Edits to an antibody Fv against a YcgL domain protein

The starting design is an antibody Fv modelled against the YcgL domain-containing protein BFR57_06410 from Idiomarinaceae, with its heavy-chain loops making most of the contacts.

Target sequence: MLCDVFKSSKKSDTYLYLPLGSEFDELPEALVNHFGTPQKIMTINLDKRDQLARISVEELKQHLVEPGYYLQLPPQQESML

Starting design: VH: QVQLVQSGAEVKKPGSSVKVSCKASGGSLNKGRVSWVRQAPGQGLEWMGWILVLSGAINYAQKFQGRVIITADESSNTAYMELNSLKSEDTAVYYCAKRDSSYSYSSDKHRGYILTIWGQGTMVTVSS VL: DIVLTQTPLSLPVSLGDQASISCRSSQSLLTFDNDNLLHWYLQKPGQSPKLLIYKASNRFSGVPDRFSGSGSGTDFTLKISRVEAEDLGVYFCSQNLQRPRYTFGAGTKLELK

Predicted structure:
């Protein structure tokens, strides 16, 4: 599974993972407005890895199937959940 | 501008498999999900699953999990739906469908995941 | 999954009548952005479904203004102010709140008396 990674224009250290070919316009409107204009920073082949820095590939793939994206917030916010 | 053209009608025996094709013209299948929806005679619409062609990401409706295989060939701009272990209840028109990717997120009319482009349908008849 | 219940399942009409079709959702389809993710399709005999109304009340491009959608949350209505022959067919409501899944209603057949 190929995955695009976008950086938020509005929120620092905030990233959005989409499966390659997924379109930003199809995401929830609140997410689009909060994230701002996406800046694509890389494409990852998830079949060549087991782990990313903050999430397993298995867990990421589950999010990319449903709800169809993964929103990675700054570590302080995410660690409290 | 994207058009979806499906393969022709098929007649199958119970226990066999069918593979329906969906070829795009006037645009690429690489943008957005290609979804598969079926309709039994006189019945409603039933979502089967989707594929993102470039990523290889797929999702199947639970009812079809284990019997349906959705694939794509990027080079031929074609998606496929294979349904295995056919029963008489699988007699239906099978559609491929997708959202129109020609609009940006600044256009409110087509924002979101709404199926606006449909293939012509493929009748699959399962009879002994 | 979210269940959509349409009523009636069959709606006999005369040309020129007003028609009203109901769709009820088992869960609210209203988002934080005040969008209702409920859509209406028409399937004419021998044709694929075509989008009529998106987000409960917005007419899709090329749809006549005799079609109107209303409702919020769990209860939605499609109205046709003056039924024409080209309006005959099966009307489906659909939801996509549970992205990227779809659910369809069973359909309402609009047919001549």
């Amino acid at each position: 599974m190929l995955c695009d990674v976008f950086k938020s224009s509005k929120k620092s250290d905030t990233y959005l993972y989409l499966p390659l070919g997924s379109e930003f316009d199809e995401l929830p409107e609140a997410l689009v407005n909060h994230f701002g204009t996406p800046q694509k920073i890389m494409t990852i082949n998830l079949d060549k890895r087991d782990q990313l820095a903050r999430i397993s590939v298995e867990e990421l793939k589950q999010h990319l199937v449903e709800p169809g994206y993964y929103l990675q917030l700054p570590p302080q916010q995410e660690s409290m959940l | 501008q994207v058009q979806l053209v499906q393969s022709g009608a098929e007649v199958k025996k119970p226990g066999s498999s069918v593979k329906v094709s969906c070829k795009a013209s006037g645009g690429s299948l690489n943008k957005g999900r290609v979804s598969w929806v079926r309709q039994a005679p006189g019945q409603g619409l039933e979502w089967m699953g989707w594929i993102l062609v470039l990523s290889g990401a797929i999702n199947y409706a639970q009812k079809f999990q284990g019997r349906v295989i959705i694939t794509a060939d990027e080079s031929s701009n074609t998606a496929y739906m294979e349904l295995n272990s056919l029963k008489s209840e699988d007699t239906a028109v099978y559609y491929c469908a997708k959202r129109d990717s020609s609009y940006s997120y600044s256009s409110d009319k087509h924002r979101g995941y709404i199926l606006t482009i449909w293939g012509q349908g493929t009748m699959v008849t399962v009879s002994s | 999954d979210i269940v959509l219940t349409q009523t009636p399942l069959s709606l006999p009409v005369s040309l020129g009548d007003q028609a009203s079709i109901s769709c009820r959702s088992s869960q609210s389809l209203l988002t934080f952005d005040n969008d209702n993710l409920l859509h209406w399709y028409l399937q004419k005999p021998g044709q694929s479904p075509k989008l009529l109304i998106y987000k409960a009340s917005n007419r899709f491009s090329g749809v006549p203004d005799r079609f109107s959608g209303s409702g919020s949350g769990t209860d939605f209505t499609l109205k046709i102010s003056r039924v024409e022959a080209e309006d005959l067919g099966v009307y489906f409501c659909s939801q996509n709140l549970q992205r990227p899944r779809y659910t369809f209603g069973a359909g309402t057949k609009l047919e001549l008396k």

Binder residues carry H: or L: for the heavy or light chain, target residues have no prefix, and numbering runs sequentially along each chain. All structures and outcomes here are predictions, not measurements, and real binding may differ.

CDR-H2 lies against the target's N-terminus, the stretch from P19 to S22, and V65 on a helix. CDR-H1 and CDR-H3 face an acidic patch, where H:R33 pairs with E26 and H:R99 with E23. The light chain reaches P28, A30 and E66.

Step 1 is H:R99→I/H:R111→K, both in CDR-H3. H:R99 forms a salt bridge with E23, while H:R111 only grazes D25. Predicted binding is far weaker, and the variant cannot be placed reliably on the target. Losing the salt bridge is a likely cause, though the two edits are not separated.

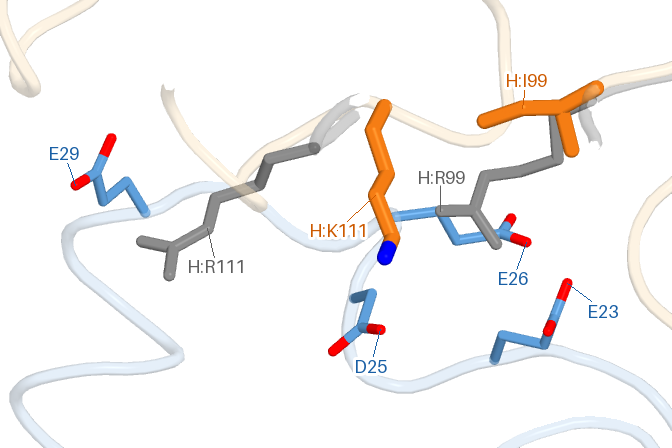
H:R99→I/H:R111→K overlaid on the earlier pose near E23, D25, E26 and E29, with old side chains gray, new ones orange and target residues blue. Throughout, dashed lines are the polar contacts of just the one model drawn; the text follows the consensus of the predictions, so the two can differ.

Step 2, H:S55→I, changes a CDR-H2 serine that sits against P19 and L20 and hydrogen-bonds to the backbone of L2 and L20. It comes out far behind in the prediction, with no dependable binding position. A bulky, branched side chain probably cannot fit where the backbones approach so closely.

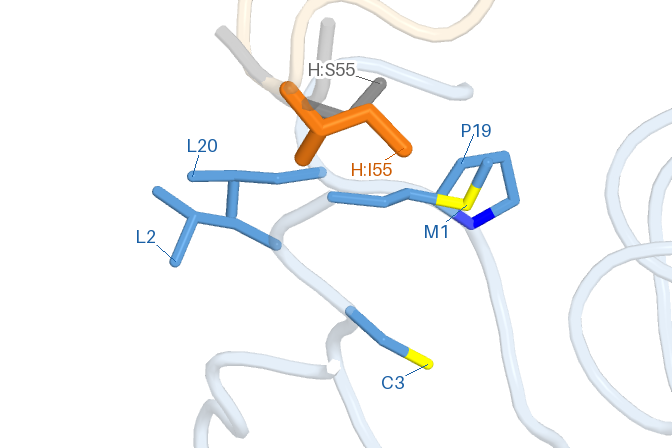
H:S55→I overlaid on the earlier pose, beside M1, L2, P19 and L20.

In step 3, L:D33→Q replaces a CDR-L1 aspartate that rests on A30 and bonds to its backbone. Predicted binding is essentially unchanged, so the aspartate stays. Glutamine only brushes A30, while H:Y105 gains contact with F24 and L:P100 with P67. The original bond may matter little, or these gains may offset it.

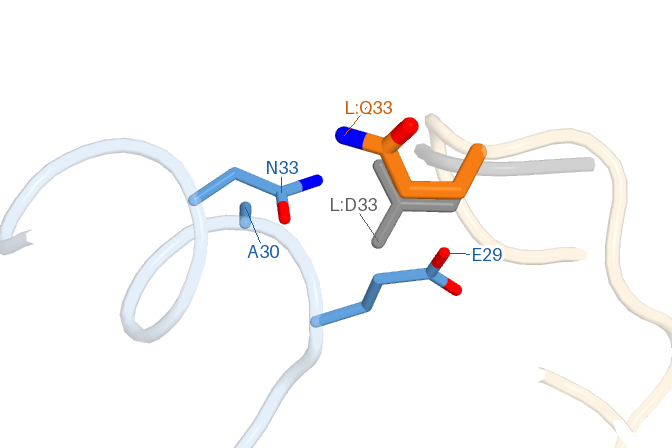
L:D33→Q with target residues E29, A30 and N33.

Step 4 makes H:L54→Y in CDR-H2, where the leucine lies against L20. The edit is predicted to impair binding severely, and no convincing complex emerges. The larger ring may be too much for this spot on the target's loop.

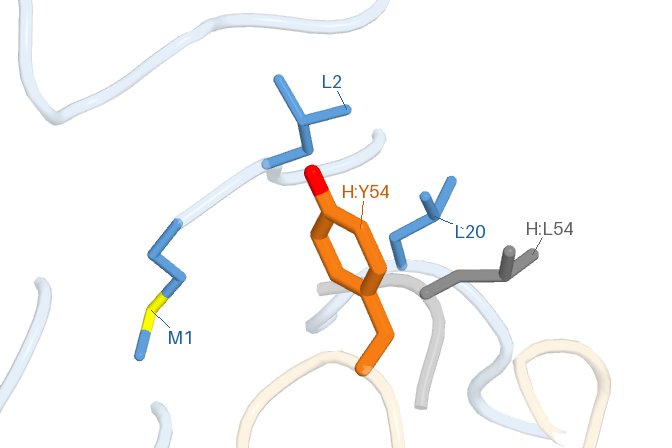
H:L54→Y beside M1, L2 and L20.

Step 5, L:Q98→H, alters a CDR-L3 residue with no lasting target contact. Predicted binding is improved, and this becomes the best design so far. Histidine makes no steady contact either. Elsewhere H:R99 gains a salt bridge with E26 and L:P100 leaves E66, so the benefit may be indirect, but the contacts do not show how it arises.

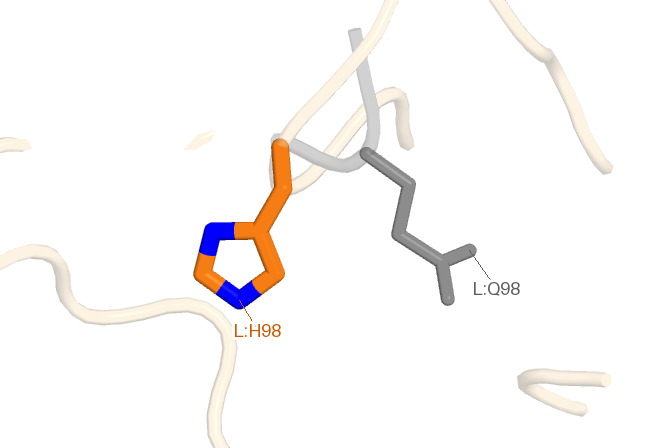
L:Q98→H, with no target residue near enough to draw.

Step 6 tries H:R99→Y on that design, where the arginine pairs with E23, D25 and E26. Predicted binding is reduced. Tyrosine scarcely reaches E23 and D25, and new light-chain contacts with E26 and E29 do not make up the difference. This acidic cluster appears to prefer a positive charge to a neutral ring.

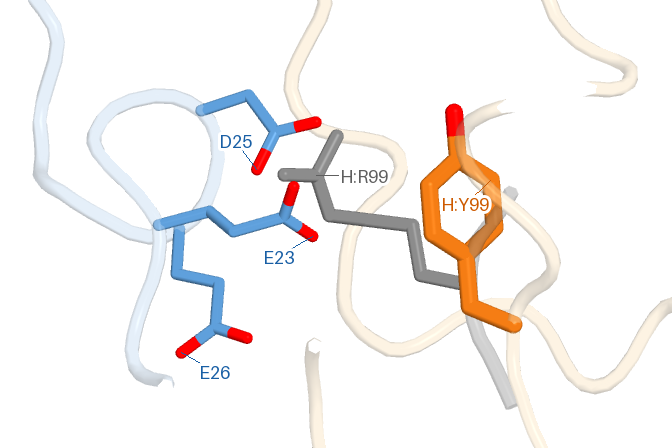
H:R99→Y facing E23, D25 and E26.

Step 7 is H:A57→W, at a CDR-H2 alanine that touches only M1. It comes out ahead in the prediction and is carried forward with L:Q98→H. Tryptophan spreads across M1, P19, L46, K61, L64 and V65 and hydrogen-bonds to the L2 backbone. Nearby, H:S55 trades its backbone-to-backbone bonds for a side-chain bond to the L20 backbone. The large ring likely helps by covering a mostly nonpolar patch that alanine cannot span.

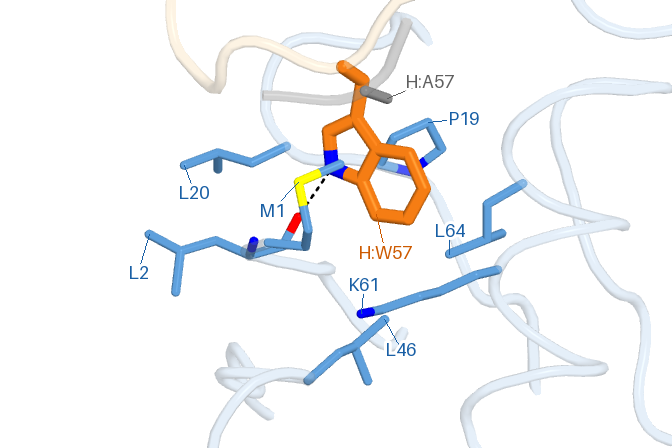
H:A57→W among M1, L2, P19, L20, L46, K61 and L64.

In step 8, H:S101→H replaces a CDR-H3 serine that hydrogen-bonds to E23. Predicted binding is weaker. Histidine keeps that bond and H:R99 gains salt bridges, but the links from H:R111 to N33, H:G112 to D25 and L:K55 to E29 disappear. The extra bulk may shift the loop.

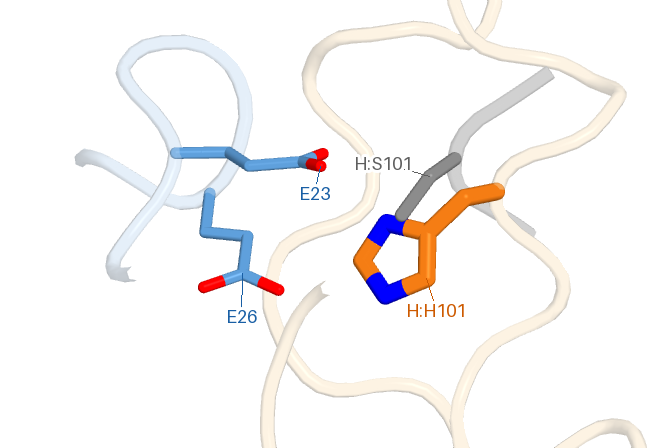
H:S101→H next to E23 and E26.

Step 9 combines H:N30→E/H:S55→D. The CDR-H1 asparagine skims G21, and the serine bonds to the L20 backbone. The pair falls far behind the best design so far in the prediction. Glutamate finds no steady partner, while aspartate lies against M1, L2 and L20 and bonds to the L2 backbone. A charge in these nonpolar surroundings could be costly, as could adding acids against an acidic target, but neither edit is tested alone.

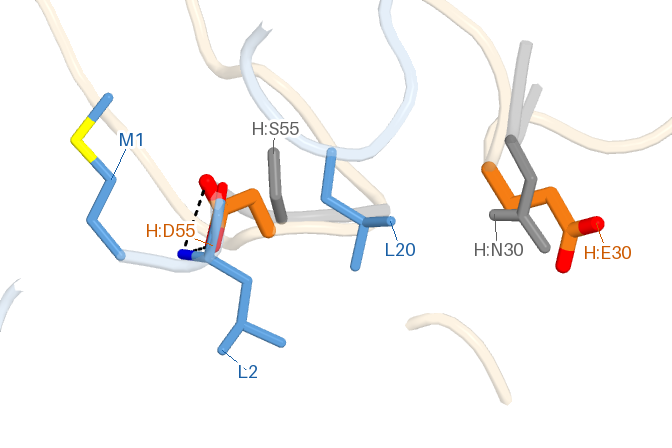
H:N30→E/H:S55→D with M1, L2 and L20.

Step 10, H:L52→Q, changes the CDR-H2 leucine that covers P19, G21 and S22. Predicted binding is sharply reduced, and the variant's placement becomes uncertain. A polar amide is probably a poor substitute for leucine's nonpolar fit against the proline and adjoining loop.

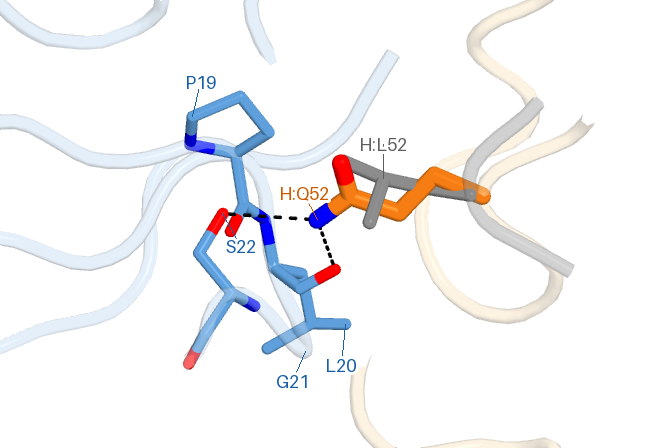
H:L52→Q beside P19, L20, G21 and S22.

Step 11 makes H:L52→S/H:Y113→K, changing the same leucine and a CDR-H3 tyrosine that leans on E26. Together they are predicted to impair binding greatly, leaving no trustworthy pose. This fits a need for nonpolar contact at H:52, although losing the tyrosine ring may also contribute.

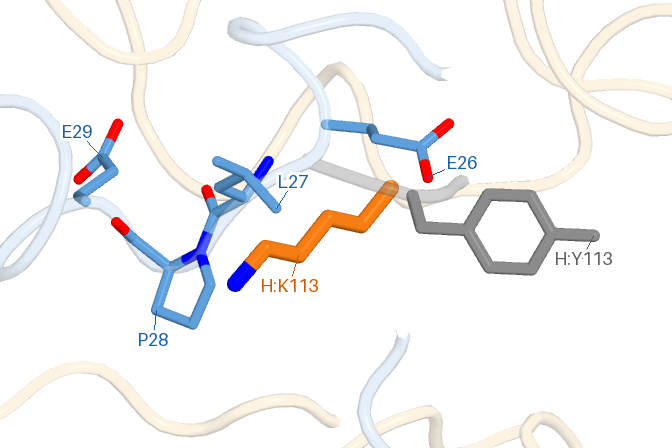
H:Y113→K overlaid on the earlier pose near E26, L27, P28 and E29.

Step 12 is H:R33→L/H:W50→Y. The arginine forms a salt bridge with E26, and the CDR-H2 tryptophan rests on V65. Predicted binding is much weaker. Hydrogen bonds involving backbone atoms now link H:L33 to E26 and H:Y50 to V65, and L:R99 loses contact with P28. These bonds seem a poor exchange for a charge pair and nonpolar contact, though each edit's share is unknown.

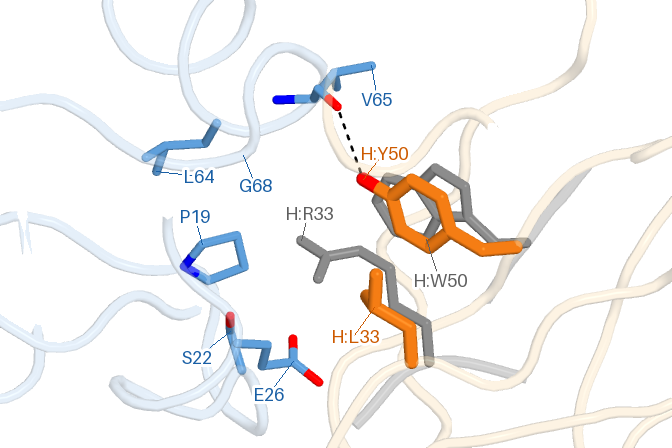
H:R33→L/H:W50→Y with P19, S22, E26, L64 and V65.

Step 13 makes L:T31→D/L:D35→S in CDR-L1. The threonine has no regular target contact, and the aspartate sits near E29, another negative charge. Predicted binding is stronger, and both edits join the best design so far. L:D31 just reaches P28, and L:S35 has no steady partner. H:H110 now meets E29 and bonds to the L27 backbone, and L:D33 bonds to the E29 backbone, while H:R111 and H:G112 lose hydrogen bonds. Relief of repulsion at E29 is plausible, but the credit belongs to the pair.

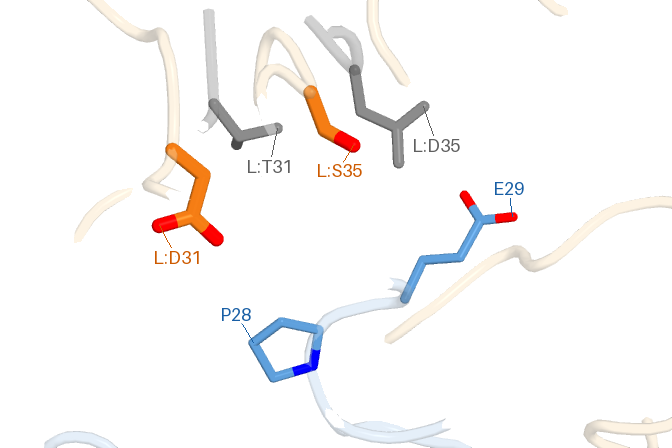
L:T31→D/L:D35→S near P28 and E29.

Step 14 applies H:S101→H to the updated design, where the serine still bonds to E23. The variant comes out far behind in the prediction. Histidine again holds E23, but H:Y113 loses its backbone bond to E26, and H:R99 leaves D25 while pairing with E26. As in step 8, the larger side chain seems to disturb neighboring CDR-H3 contacts.

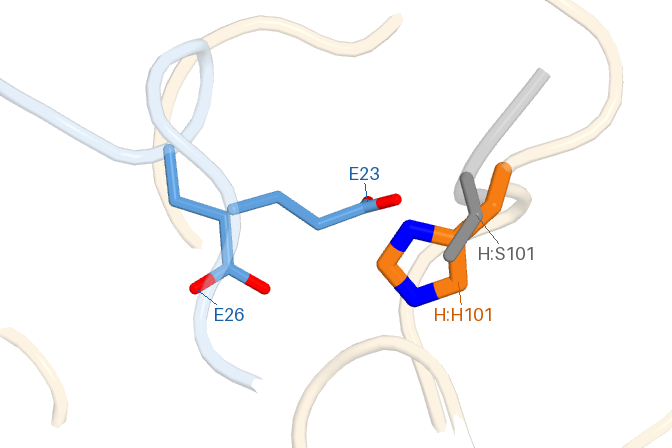
H:S101→H with E23 and E26.

In step 15, H:R99→E reverses the charge of the residue that pairs with E23 and lies along D25 and E26. Predicted binding is greatly reduced. Glutamate sits close to E26, and H:S101, H:Y105 and H:Y113 each lose a contact with the acidic patch, although H:R111 picks up E23. Repulsion likely adds to the cost of removing the positive charge.

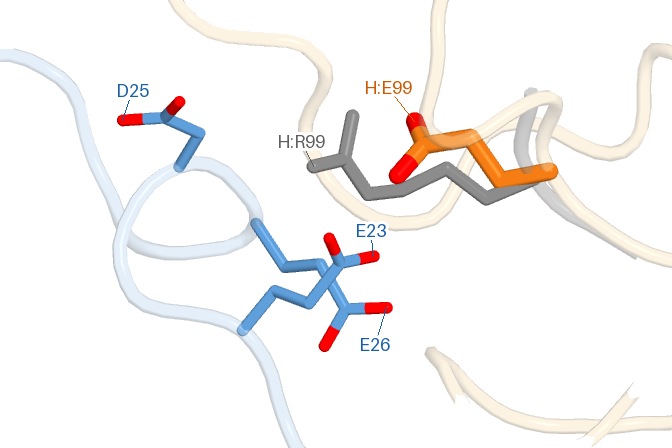
H:R99→E facing E23, D25 and E26.

Step 16 is H:S55→A/H:Y105→W. The serine bonds to the L20 backbone, while the CDR-H3 tyrosine contacts F24, D25 and V32 and bonds to D25 and T37. This combination is predicted to impair binding heavily. Alanine touches L20 without the bond. Tryptophan covers L16, F24, L27, V32, F35, G36 and P38 and bonds to the backbone, but H:K31, H:L54 and H:H110 lose contacts. The missing serine hydroxyl, a shift around the larger ring, or both could be responsible.

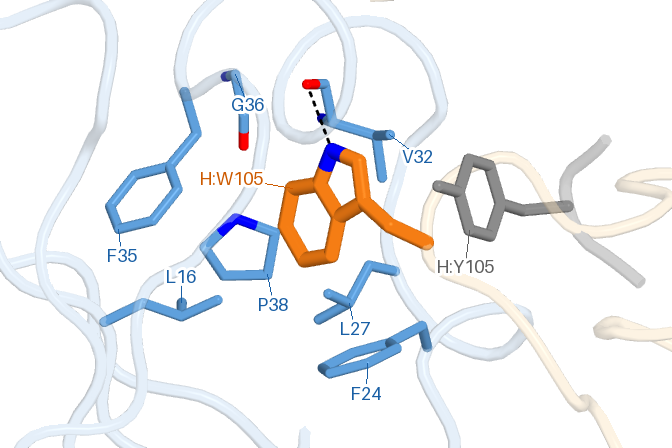
H:Y105→W among L16, F24, L27, V32, F35 and P38, with the old binder overlaid on the new pose.

Step 17, H:I58→M, changes a CDR-H2 residue in glancing contact with V65. Predicted binding is about the same, and the edit is not kept. Methionine touches V65 just as lightly, and H:Y105 loses some contact with D25. The position seems peripheral to the interface.

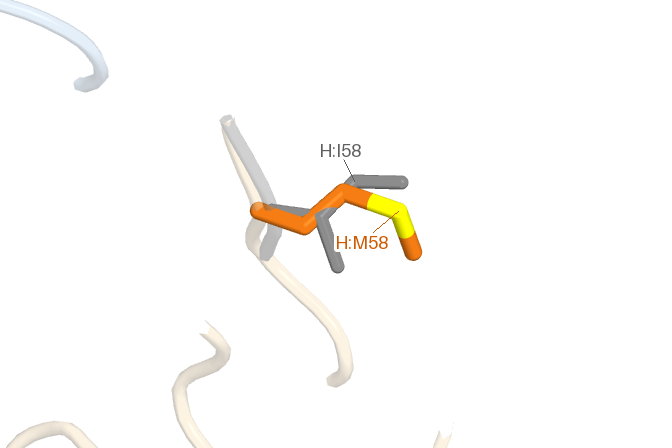
H:I58→M, with no target residue close enough to show.

The best design overall is the one from step 13, carrying H:A57→W/L:T31→D/L:D35→S/L:Q98→H. Its predicted binding is far stronger than that of the starting design, and its interface is modelled with confidence.

Final design: VH: QVQLVQSGAEVKKPGSSVKVSCKASGGSLNKGRVSWVRQAPGQGLEWMGWILVLSGWINYAQKFQGRVIITADESSNTAYMELNSLKSEDTAVYYCAKRDSSYSYSSDKHRGYILTIWGQGTMVTVSS VL: DIVLTQTPLSLPVSLGDQASISCRSSQSLLDFDNSNLLHWYLQKPGQSPKLLIYKASNRFSGVPDRFSGSGSGTDFTLKISRVEAEDLGVYFCSQNLHRPRYTFGAGTKLELK

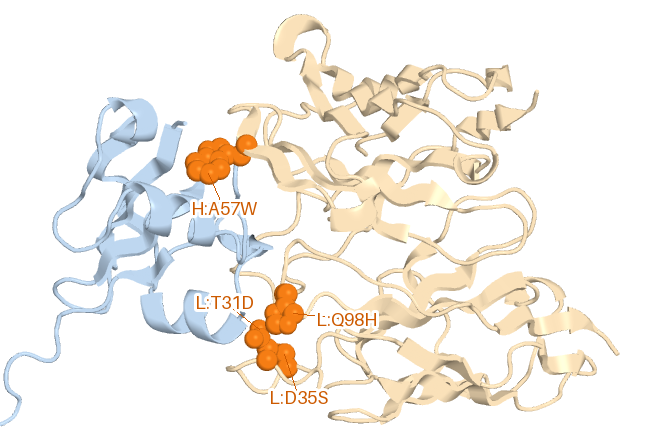
The final complex, with the target pale blue, the binder pale orange and side chains that differ from the start as orange spheres.

The predictions favor a binder that meets the target's nonpolar patch with close-fitting side chains and its acidic patch with positive charge. On the nonpolar side, that means a large aromatic at H:57, leucines at H:52 and H:54, and a small serine at H:55 beside the L20 backbone. On the acidic side, it means arginine at H:99 and a small hydrogen-bonding residue at H:101, both facing E23. H:R33, H:W50, H:Y105 and H:Y113 also look worth keeping, as does a neutral L:35 alongside L:D31, though that evidence comes only from paired edits. Histidine is favored at L:98 for unclear reasons.

The predictions argue against removing or reversing the charge at H:99, making H:52 polar, and adding bulk at H:54, H:55 or H:101. A broader contact at one position is not enough on its own, since the surrounding loops may lose theirs.